# Substitutions in a nanobody designed against a Coprococcus histidine kinase

The target was a histidine kinase from Coprococcus, and the sequence used may represent a single domain of the protein.

Target sequence: MTCNITDLFYYFTEAICDLLKINLSVVAGFVYSKITEAQKDQKELVVQVASRDLKSRMPEYELIRIIGILIDNALESTAPFGTAYLYLDSRQNQIEIKTRNKGSVKTNEFRQNMFSPGYTTKTGDRHGHGYGLYNLKKLTDKYNGKIYLDTVNTDQGDYIQFDVIV

Starting nanobody (VHH, 119 residues): QVQLVESGGGLVQPGGSLRLSCAASGSILSFPKMGWYRQAPGEQRESVASMLTLGYTLYADSVKGRFTISRDNAKNTVALQMNSLKPEDTAVYYCHALSVRNGNIYHYWGQGTQVTVSS

The predicted pose of the binder on its target:
Amino acid sequence: MTCNITDLFYYFTEAICDLLKINLSVVAGFVYSKITEAQKDQKELVVQVASRDLKSRMPEYELIRIIGILIDNALESTAPFGTAYLYLDSRQNQIEIKTRNKGSVKTNEFRQNMFSPGYTTKTGDRHGHGYGLYNLKKLTDKYNGKIYLDTVNTDQGDYIQFDVIV
Amino acid sequence: QVQLVESGGGLVQPGGSLRLSCAASGSILSFPKMGWYRQAPGEQRESVASMLTLGYTLYADSVKGRFTISRDNAKNTVALQMNSLKPEDTAVYYCHALSVRNGNIYHYWGQGTQVTVSS
């Protein structure tokens, strides 16, 4: 059956139609929860799903850890009324998870240390902070995946893009 | 290929009301986010109101309770009802829409419509 936007008019949008493309039910529910969390913080998480057959050697309970780290990182760097982006695709038993948010990769020091345990450029309470990217690296390496970090220059400004293939 | 066309701006006295409308046309008629921004002379463009995915609305603190955003998905339009207008609301108001295609985020802006609140 096709996605019927009229039945979802007041509480669901075309973003819900994209969520219905996710064949991995735990991942779908987790992404939905992140959309609602973002909106409570006055932010928009825009999701695009490019495959109806998402496959990975990584089990769903680990996939949502990677996805969560990437989404949280993007939203933390997004101002209120701002927008972060999540893209999911799959080829040859690997999932591509891409996030994008406003900003730029600041320094070579950041690139060299970003995966170090406890590393953060933030001030304040650091308990629990600085381990997200470290855990991202560990989980990705466990499945021989790849992590790419780039600044994407557009006519709307610079975006930080993480691209993880597992 | 996407055009946003605003209407409804003008001159109004303090305490008055205006309704802005924005119609989207072109090959893309699905926008997860539509809304309104404004820019006063010498100021940065600021968000006023947005309609997000799932139907959530966001308002700048300065307009809460006075402005109401609504969306007509059948006509692919977004409107901003502005009540209890103040001189501080004087600005050019821009319609904004966001789309996502092939992993890329696209922003679309209207040409702007002037709102002037003055005696």
């Amino acid at each position: 059956m096709t996605c019927n936007i009229t039945d979802l008019f007041y509480y669901f949008t075309e973003a819900i139609c994209d969520l219905l493309k996710i064949n991995l039910s735990v991942v779908a529910g987790f992404v939905y929860s992140k959309i609602t969390e973002a909106q409570k913080d006055q932010k928009e998480l825009v999701v695009q799903v490019a495959s109806r057959d998402l496959k990975s050697r990584m089990p769903e309970y680990e996939l949502i850890r990677i996805i969560g780290i990437l989404i949280d990182n993007a939203l933390e760097s997004t101002a209120p009324f701002g927008t972060a982006y999540l893209y999911l695709d799959s080829r040859q038993n690997q999932i591509e998870i891409k996030t994008r948010n406003k900003g730029s990769v600041k320094t070579n020091e950041f690139r060299q240390n970003m995966f170090s345990p406890g590393y953060t450029t933030k001030t304040g309470d650091r308990h629990g902070h600085g381990y997200g990217l470290y855990n991202l690296k560990k989980l990705t390496d466990k499945y021989n995946g790849k992590i790419y970090l780039d600044t994407v220059n557009t006519d709307q400004g610079d975006y930080i893009q993480f691209d993880v293939i597992v | 290929q996407v055009q946003l066309v605003e209407s409804g701006g003008g001159l109004v006295q303090p305490g008055g009301s205006l309704r802005l409308s924005c119609a989207a046309s072109g090959s893309i008629l699905s926008f997860p986010k539509m809304g309104w921004y404004r820019q006063a002379p010498g100021e940065q463009r600021e968000s006023v109101a947005s309609m997000l995915t799932l139907g959530y609305t966001l308002y700048a603190d300065s307009v809460k309770g006075r402005f109401t955003i609504s969306r007509d998905n059948a006509k692919n339009t977004v409107a901003l009802q502005m009540n209890s207008l103040k001189p501080e609301d004087t600005a050019v108001y821009y319609c904004h829409a966001l789309s996502v295609r092939n992993g890329n985020i696209y922003h679309y802006w209207g040409q702007g419509t002037q709102v002037t609140v003055s005696s």

The site spanned helices, strands and loops of the target. In the starting design, CDR1 and CDR2 met the helical residues Glu14, Ile16, Tyr32 and Gln39, the strand residues Glu44 and Val46, and the loop residue Phe81. CDR3 lay against strands bearing Gln48, Thr83, Tyr85 and Arg100. Residues are numbered sequentially along each chain, without an antibody numbering scheme.

All structures and effects described here were computed, and none was measured experimentally. Each candidate was made from, and compared with, the best design up to that point, termed the parent.

## 1. G103Q

In the G103Q variant, predicted recognition of the target was better. Gly103 in CDR3 had offered only backbone hydrogen bonds, to target Gln48 and Tyr85. Gln103 kept the bond to Gln48, exchanged the other for one to Arg100, lay against Tyr87 and Lys98, and hydrogen-bonded to Lys98. A long, neutral, polar side chain apparently reached strand surface that glycine left unused, outweighing a few contacts lost elsewhere. This candidate became the parent.

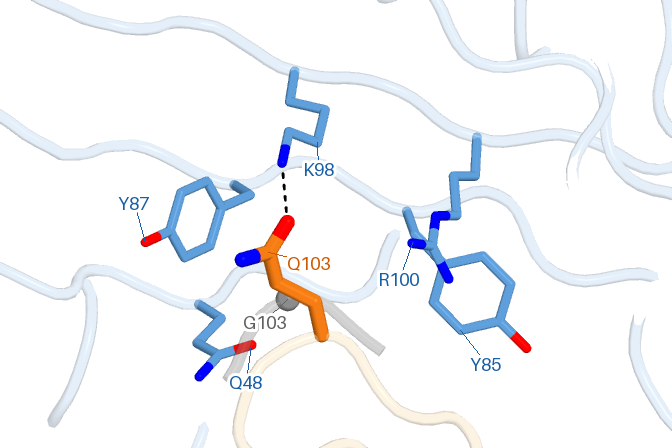
G103Q with target Gln48, Tyr85, Tyr87, Lys98 and Arg100, showing the old side chain in gray, the new one in orange and target residues in blue. Here and below, any dashes link polar atoms that lie close in one sampled model; the text follows the consensus of the predictions, so the two can differ.

## 2. Q103D

Variant Q103D was predicted to behave as a severely compromised binder. The complex could no longer be modelled reliably, so no contacts could be assigned to Asp103. An acid might seem suited to target Lys98 and Arg100, but aspartate is shorter than glutamine and may have carried its charge into the interface without reaching either partner. Gln103 was retained.

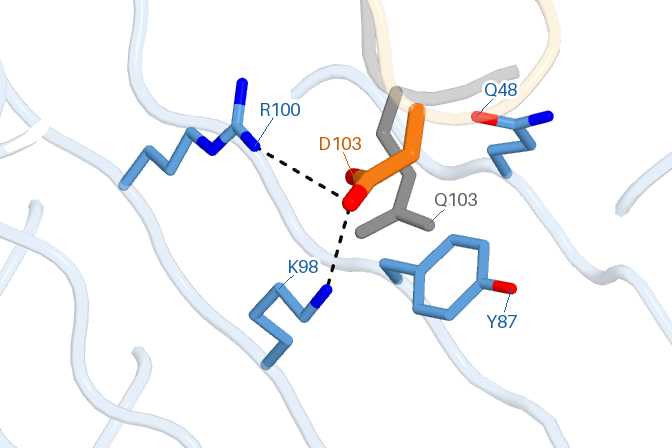
Q103D with target Gln48, Tyr87, Lys98 and Arg100.

## 3. S30L/N102G

The modelled grip of the S30L/N102G variant on the target loosened sharply, and no dependable binding arrangement emerged. In the parent, Ser30 in CDR1 rested against target Tyr11 and Glu14, while Asn102 in CDR3 only grazed Gln48. Leucine may have crowded the helix, or glycine may have made CDR3 too flexible, but the two effects could not be separated. Neither substitution was kept.

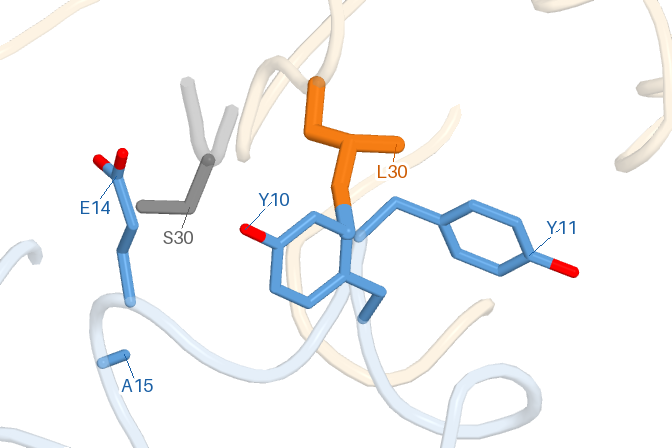
S30L with target Tyr10, Tyr11, Glu14 and Ala15.

## 4. P32S/L54F

With P32S/L54F in place, the nanobody was expected to bind the target better. Ser32 in CDR1 preserved the contact that proline had made with target Val46. In CDR2, Leu54 had touched target Ile16, Tyr32, Ile35, Thr36 and Gln39. Phe54 kept the first three, gave up the polar pair and reached Leu19. Binder Phe31 also gained contact with target Phe12.

An aromatic ring plausibly suited this hydrophobic helical patch, although the gain could not be assigned to either substitution alone. Both were carried into the new parent.

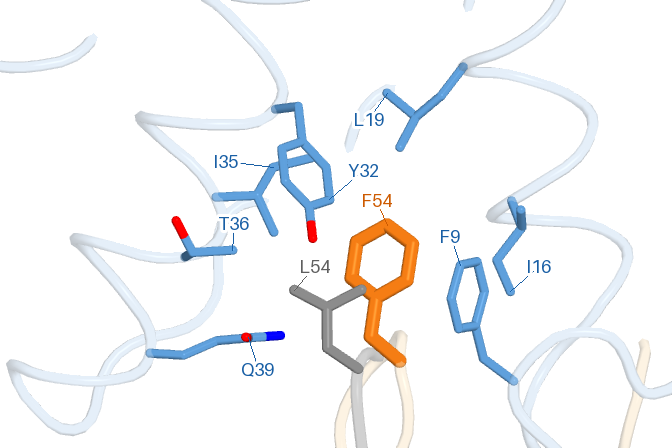
L54F with target Ile16, Leu19, Tyr32, Ile35, Thr36 and Gln39.

## 5. K33H

In the K33H variant, predicted recognition of the target was much poorer. Lys33 in CDR1 had lain along target Glu44 and hydrogen-bonded to Thr83 and the backbone of Phe81. His33 only brushed Glu44 and Thr83, and binder Phe31, Ser47 and Leu52 each lost a contact as well. Histidine, being shorter and mostly uncharged, probably could not span this group of hydrogen-bond acceptors. The parent was unchanged.

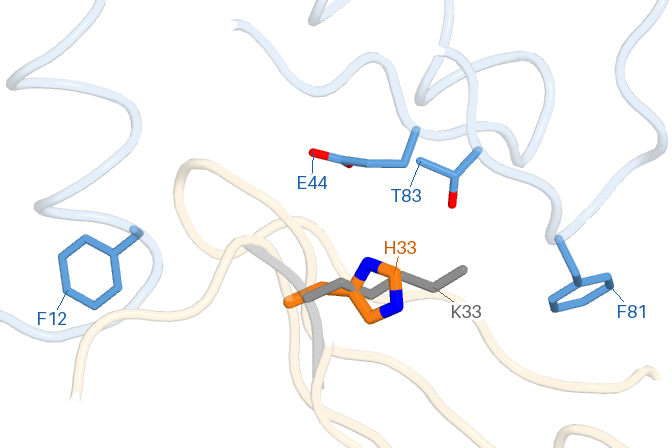
K33H with target Phe12, Glu44, Phe81 and Thr83.

## 6. L29F/F54S

Variant L29F/F54S behaved in the prediction as a greatly weakened binder. Leu29 in CDR1 had formed a backbone-to-backbone hydrogen bond with target Glu14, whereas Phe29 made no consistent contact. Ser54 hydrogen-bonded to target Gln39 but gave up the contacts with Ile16, Leu19, Tyr32 and Ile35. Binder Phe31, Met34 and Met51 all lost contact with target Phe12.

One polar bond was probably a poor exchange for so much hydrophobic burial, though L29F may also have contributed. The candidate was discarded.

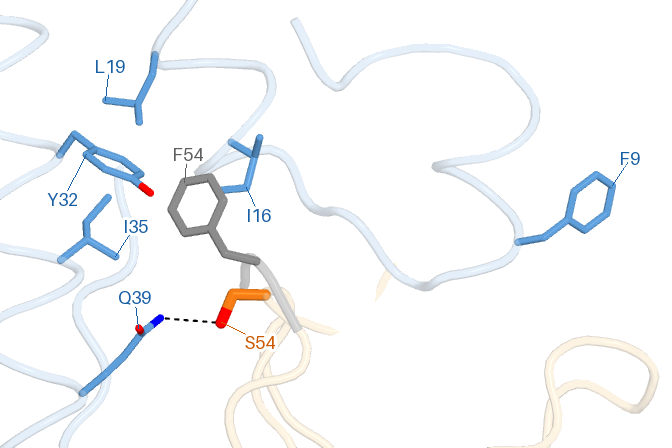
F54S with target Ile16, Leu19, Tyr32, Ile35 and Gln39.

## 7. L29Y/N102T

The predicted grip of the L29Y/N102T variant on the target loosened. Tyr29 kept the backbone bond to target Glu14, added another to Thr13, and leaned against Tyr10 and Glu14. Thr102, like the asparagine before it, was only marginally in contact with Gln48.

Elsewhere, gains included a salt bridge from binder Lys33 to target Glu44, while Thr53 lost a hydrogen bond to target Gln39 and Phe54 lost contact with target Ile35. These mixed changes did not clearly explain the decline, and neither substitution was adopted.

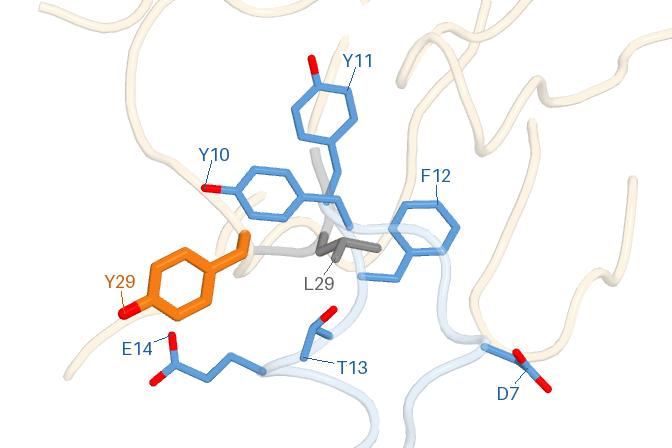
L29Y with target Tyr10, Tyr11, Thr13 and Glu14.

## 8. L29D

With L29D in place, the nanobody was expected to bind the target far less well. Asp29 lost the backbone bond to target Glu14 and made only glancing contact with Tyr10 and Tyr11. Binder Phe31 and Met34 also separated from target Phe12. A carboxylate near aromatic rings and an acidic residue may have displaced CDR1. Since the candidates bearing aromatic replacements had also declined, hydrophobicity alone might not have been sufficient here. Leu29 was retained.

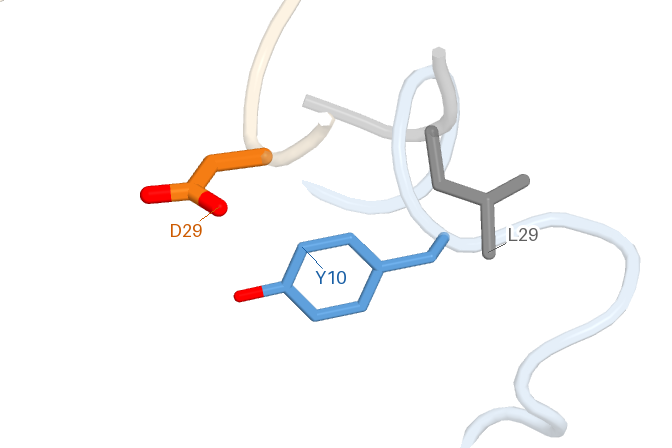
L29D with target Tyr10, with the old binder laid onto the new pose.

## 9. K33I/L52H

In the K33I/L52H variant, predicted recognition was far poorer, and the nanobody could not be placed on the target with confidence. Isoleucine could not supply the hydrogen bonds from Lys33 to target Phe81 and Thr83. Histidine introduced a polar ring in CDR2 where Leu52 had rested against target Gln39 and Glu44. Loss of the lysine was a plausible cause given K33H, but L52H was not tested alone. The parent was kept.

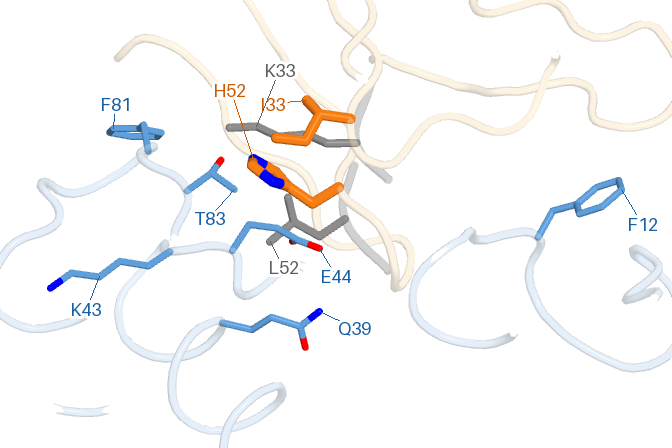
K33I/L52H with target Gln39, Glu44, Phe81 and Thr83.

## 10. F31D/G55M

Variant F31D/G55M was predicted to be a badly compromised binder and yielded no trustworthy model of the complex. Phe31 in CDR1 had contacted target Phe12, an aromatic partner ill suited to aspartate. Gly55 in CDR2 had only skimmed target Tyr11, and methionine there may have added unwanted bulk or strained the loop. Either change could have been responsible, and both were dropped.

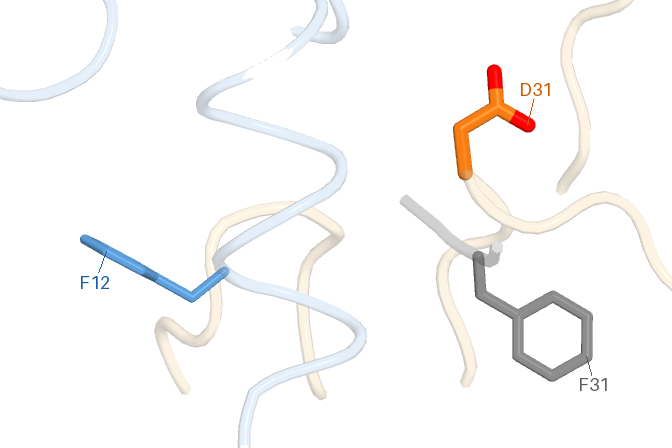
F31D with target Phe12.

## 11. T53I

The modelled grip of the T53I variant on the target tightened. Thr53 in CDR2 had hydrogen-bonded to target Gln39 through both backbone and side chain. Ile53 gave up these bonds and settled against target Phe12 and Ile16. Binder Lys33 gained a salt bridge to target Glu44, Tyr56 a contact with target Thr36, and Tyr59 a backbone bond to target Gln42, while Phe54 lost contact with target Ile35.

Isoleucine retains the branched shape of threonine but is wholly nonpolar, which suggested that covering the hydrophobic patch was worth more than the bonds surrendered. This candidate became the parent.

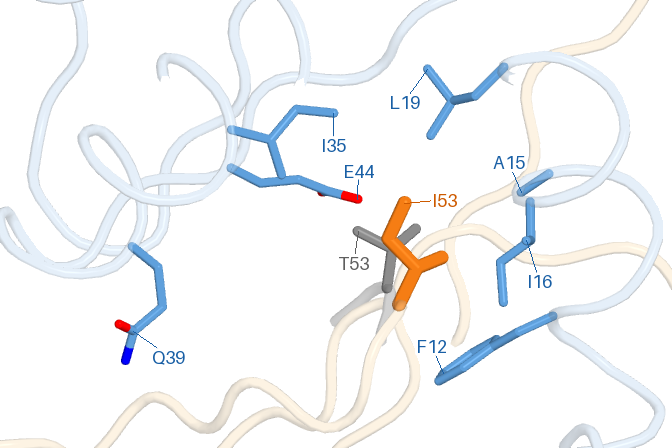
T53I with target Phe12, Ile16, Gln39 and Glu44.

## 12. K33R

With K33R in place, the nanobody was expected to bind the target about as well as the parent. Arg33 reproduced the lysine's contact and salt bridge with target Glu44 and its bond to the Phe81 backbone. It also added a hydrogen bond to Thr83, without evident benefit. Together with K33H, this suggested that reach and positive charge were what mattered. Lys33 stayed in the parent.

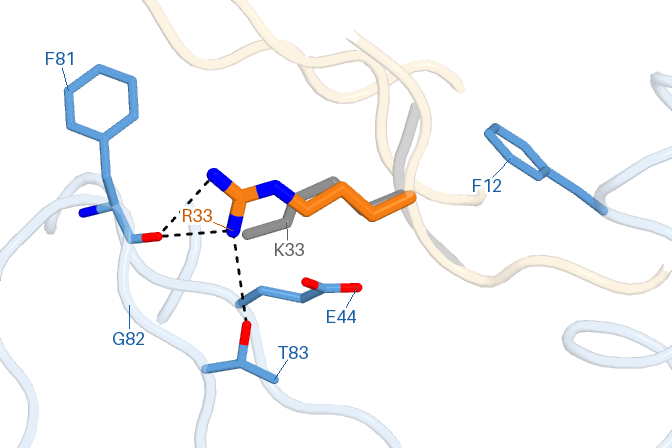
K33R with target Glu44, Phe81 and Thr83.

## 13. L58I

In the L58I variant, predicted recognition was much poorer, with no reliable binding geometry. Leu58 in CDR2 had lain against the target loop residues Gln42 and Phe81. Isoleucine has the same size but branches closer to the backbone, which may have spoiled a close fit. The parent's contacts did not otherwise explain so large an effect. Leu58 was retained.

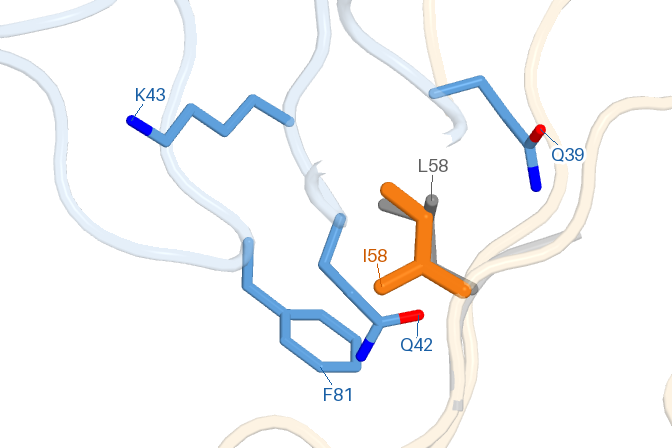
L58I with target Gln39, Gln42, Lys43 and Phe81, with the variant laid onto the earlier design's pose.

## 14. S32P/Q103G

Variant S32P/Q103G was predicted to behave as a far weaker binder, and its position on the target was uncertain. Ser32 had by now acquired a hydrogen bond to target Glu44 alongside its Val46 contact, and proline lacks a donor for such a bond. Glycine removed the Gln103 side chain that engaged target Tyr87 and Lys98.

Both substitutions restored residues of the starting design, so their cost may have depended on the altered CDR2. Their separate contributions were unresolved, and the parent was kept.

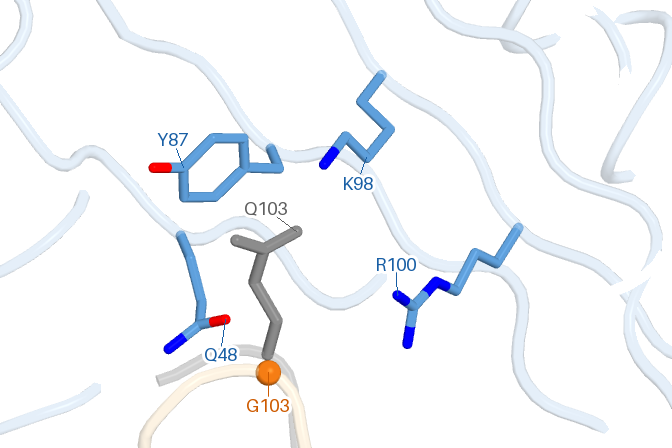
Q103G with target Gln48, Tyr87, Lys98 and Arg100, with the variant laid onto the earlier design's pose.

## 15. K33D/L52Y

The predicted grip of the K33D/L52Y variant on the target loosened greatly, leaving no credible model of the complex. Aspartate put a short acid where Lys33 had formed a salt bridge with target Glu44 and bonded to the Phe81 backbone. Tyrosine added bulk where Leu52 had touched the same glutamate. Charge repulsion was a likely contributor, although crowding could not be excluded. Neither substitution was kept.

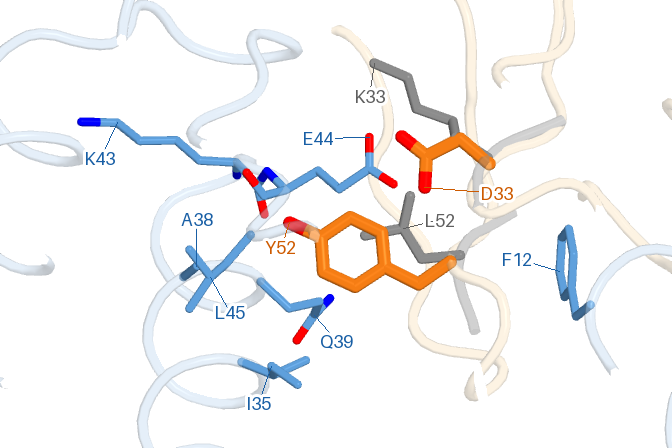
K33D/L52Y with target Ile35, Gln39, Lys43 and Glu44, with the variant laid onto the earlier design's pose.

## Final design and preferences of the target

The best design was candidate 11, which carried P32S/T53I/L54F/G103Q. It was predicted to bind far better than the starting nanobody, and its interface was modelled with confidence.

Final sequence: QVQLVESGGGLVQPGGSLRLSCAASGSILSFSKMGWYRQAPGEQRESVASMLIFGYTLYADSVKGRFTISRDNAKNTVALQMNSLKPEDTAVYYCHALSVRNQNIYHYWGQGTQVTVSS

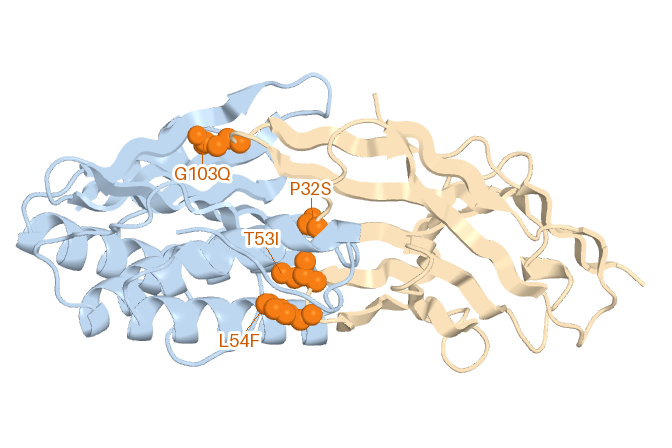
The whole final complex, with the target in pale blue, the binder in pale orange and side chains that differ from the start as orange spheres.

The predictions favored hydrophobic coverage of the target's helices, with binder Ile53 against Phe12 and Ile16, and binder Phe54 against Ile16, Leu19 and Tyr32. Binder Phe31, Met34 and Met51 completed the cover of target Phe12. Around target Glu44 and the Phe81 backbone, they favored a long cationic residue at binder position 33, either lysine or arginine. On the strands, they favored neutral Gln103 reaching target Tyr87 and Lys98. Leucine was preferred at binder position 29, beside target Tyr10 and Tyr11, and at 58, beside target Gln42 and Phe81. Binder Ser32 bonded to target Glu44, although its benefit was never isolated.

Single substitutions argued against aspartate at binder position 29 or 103, histidine at 33 and isoleucine at 58. Paired substitutions gave less certain grounds for avoiding small polar or acidic residues at 31 and 54, rings at 29 and 52, added bulk at 30 and 55, and changes at 102. Overall, the predictions favored matching each side chain's reach and character to its patch of target, and additional hydrogen bonds did not by themselves signal a better design.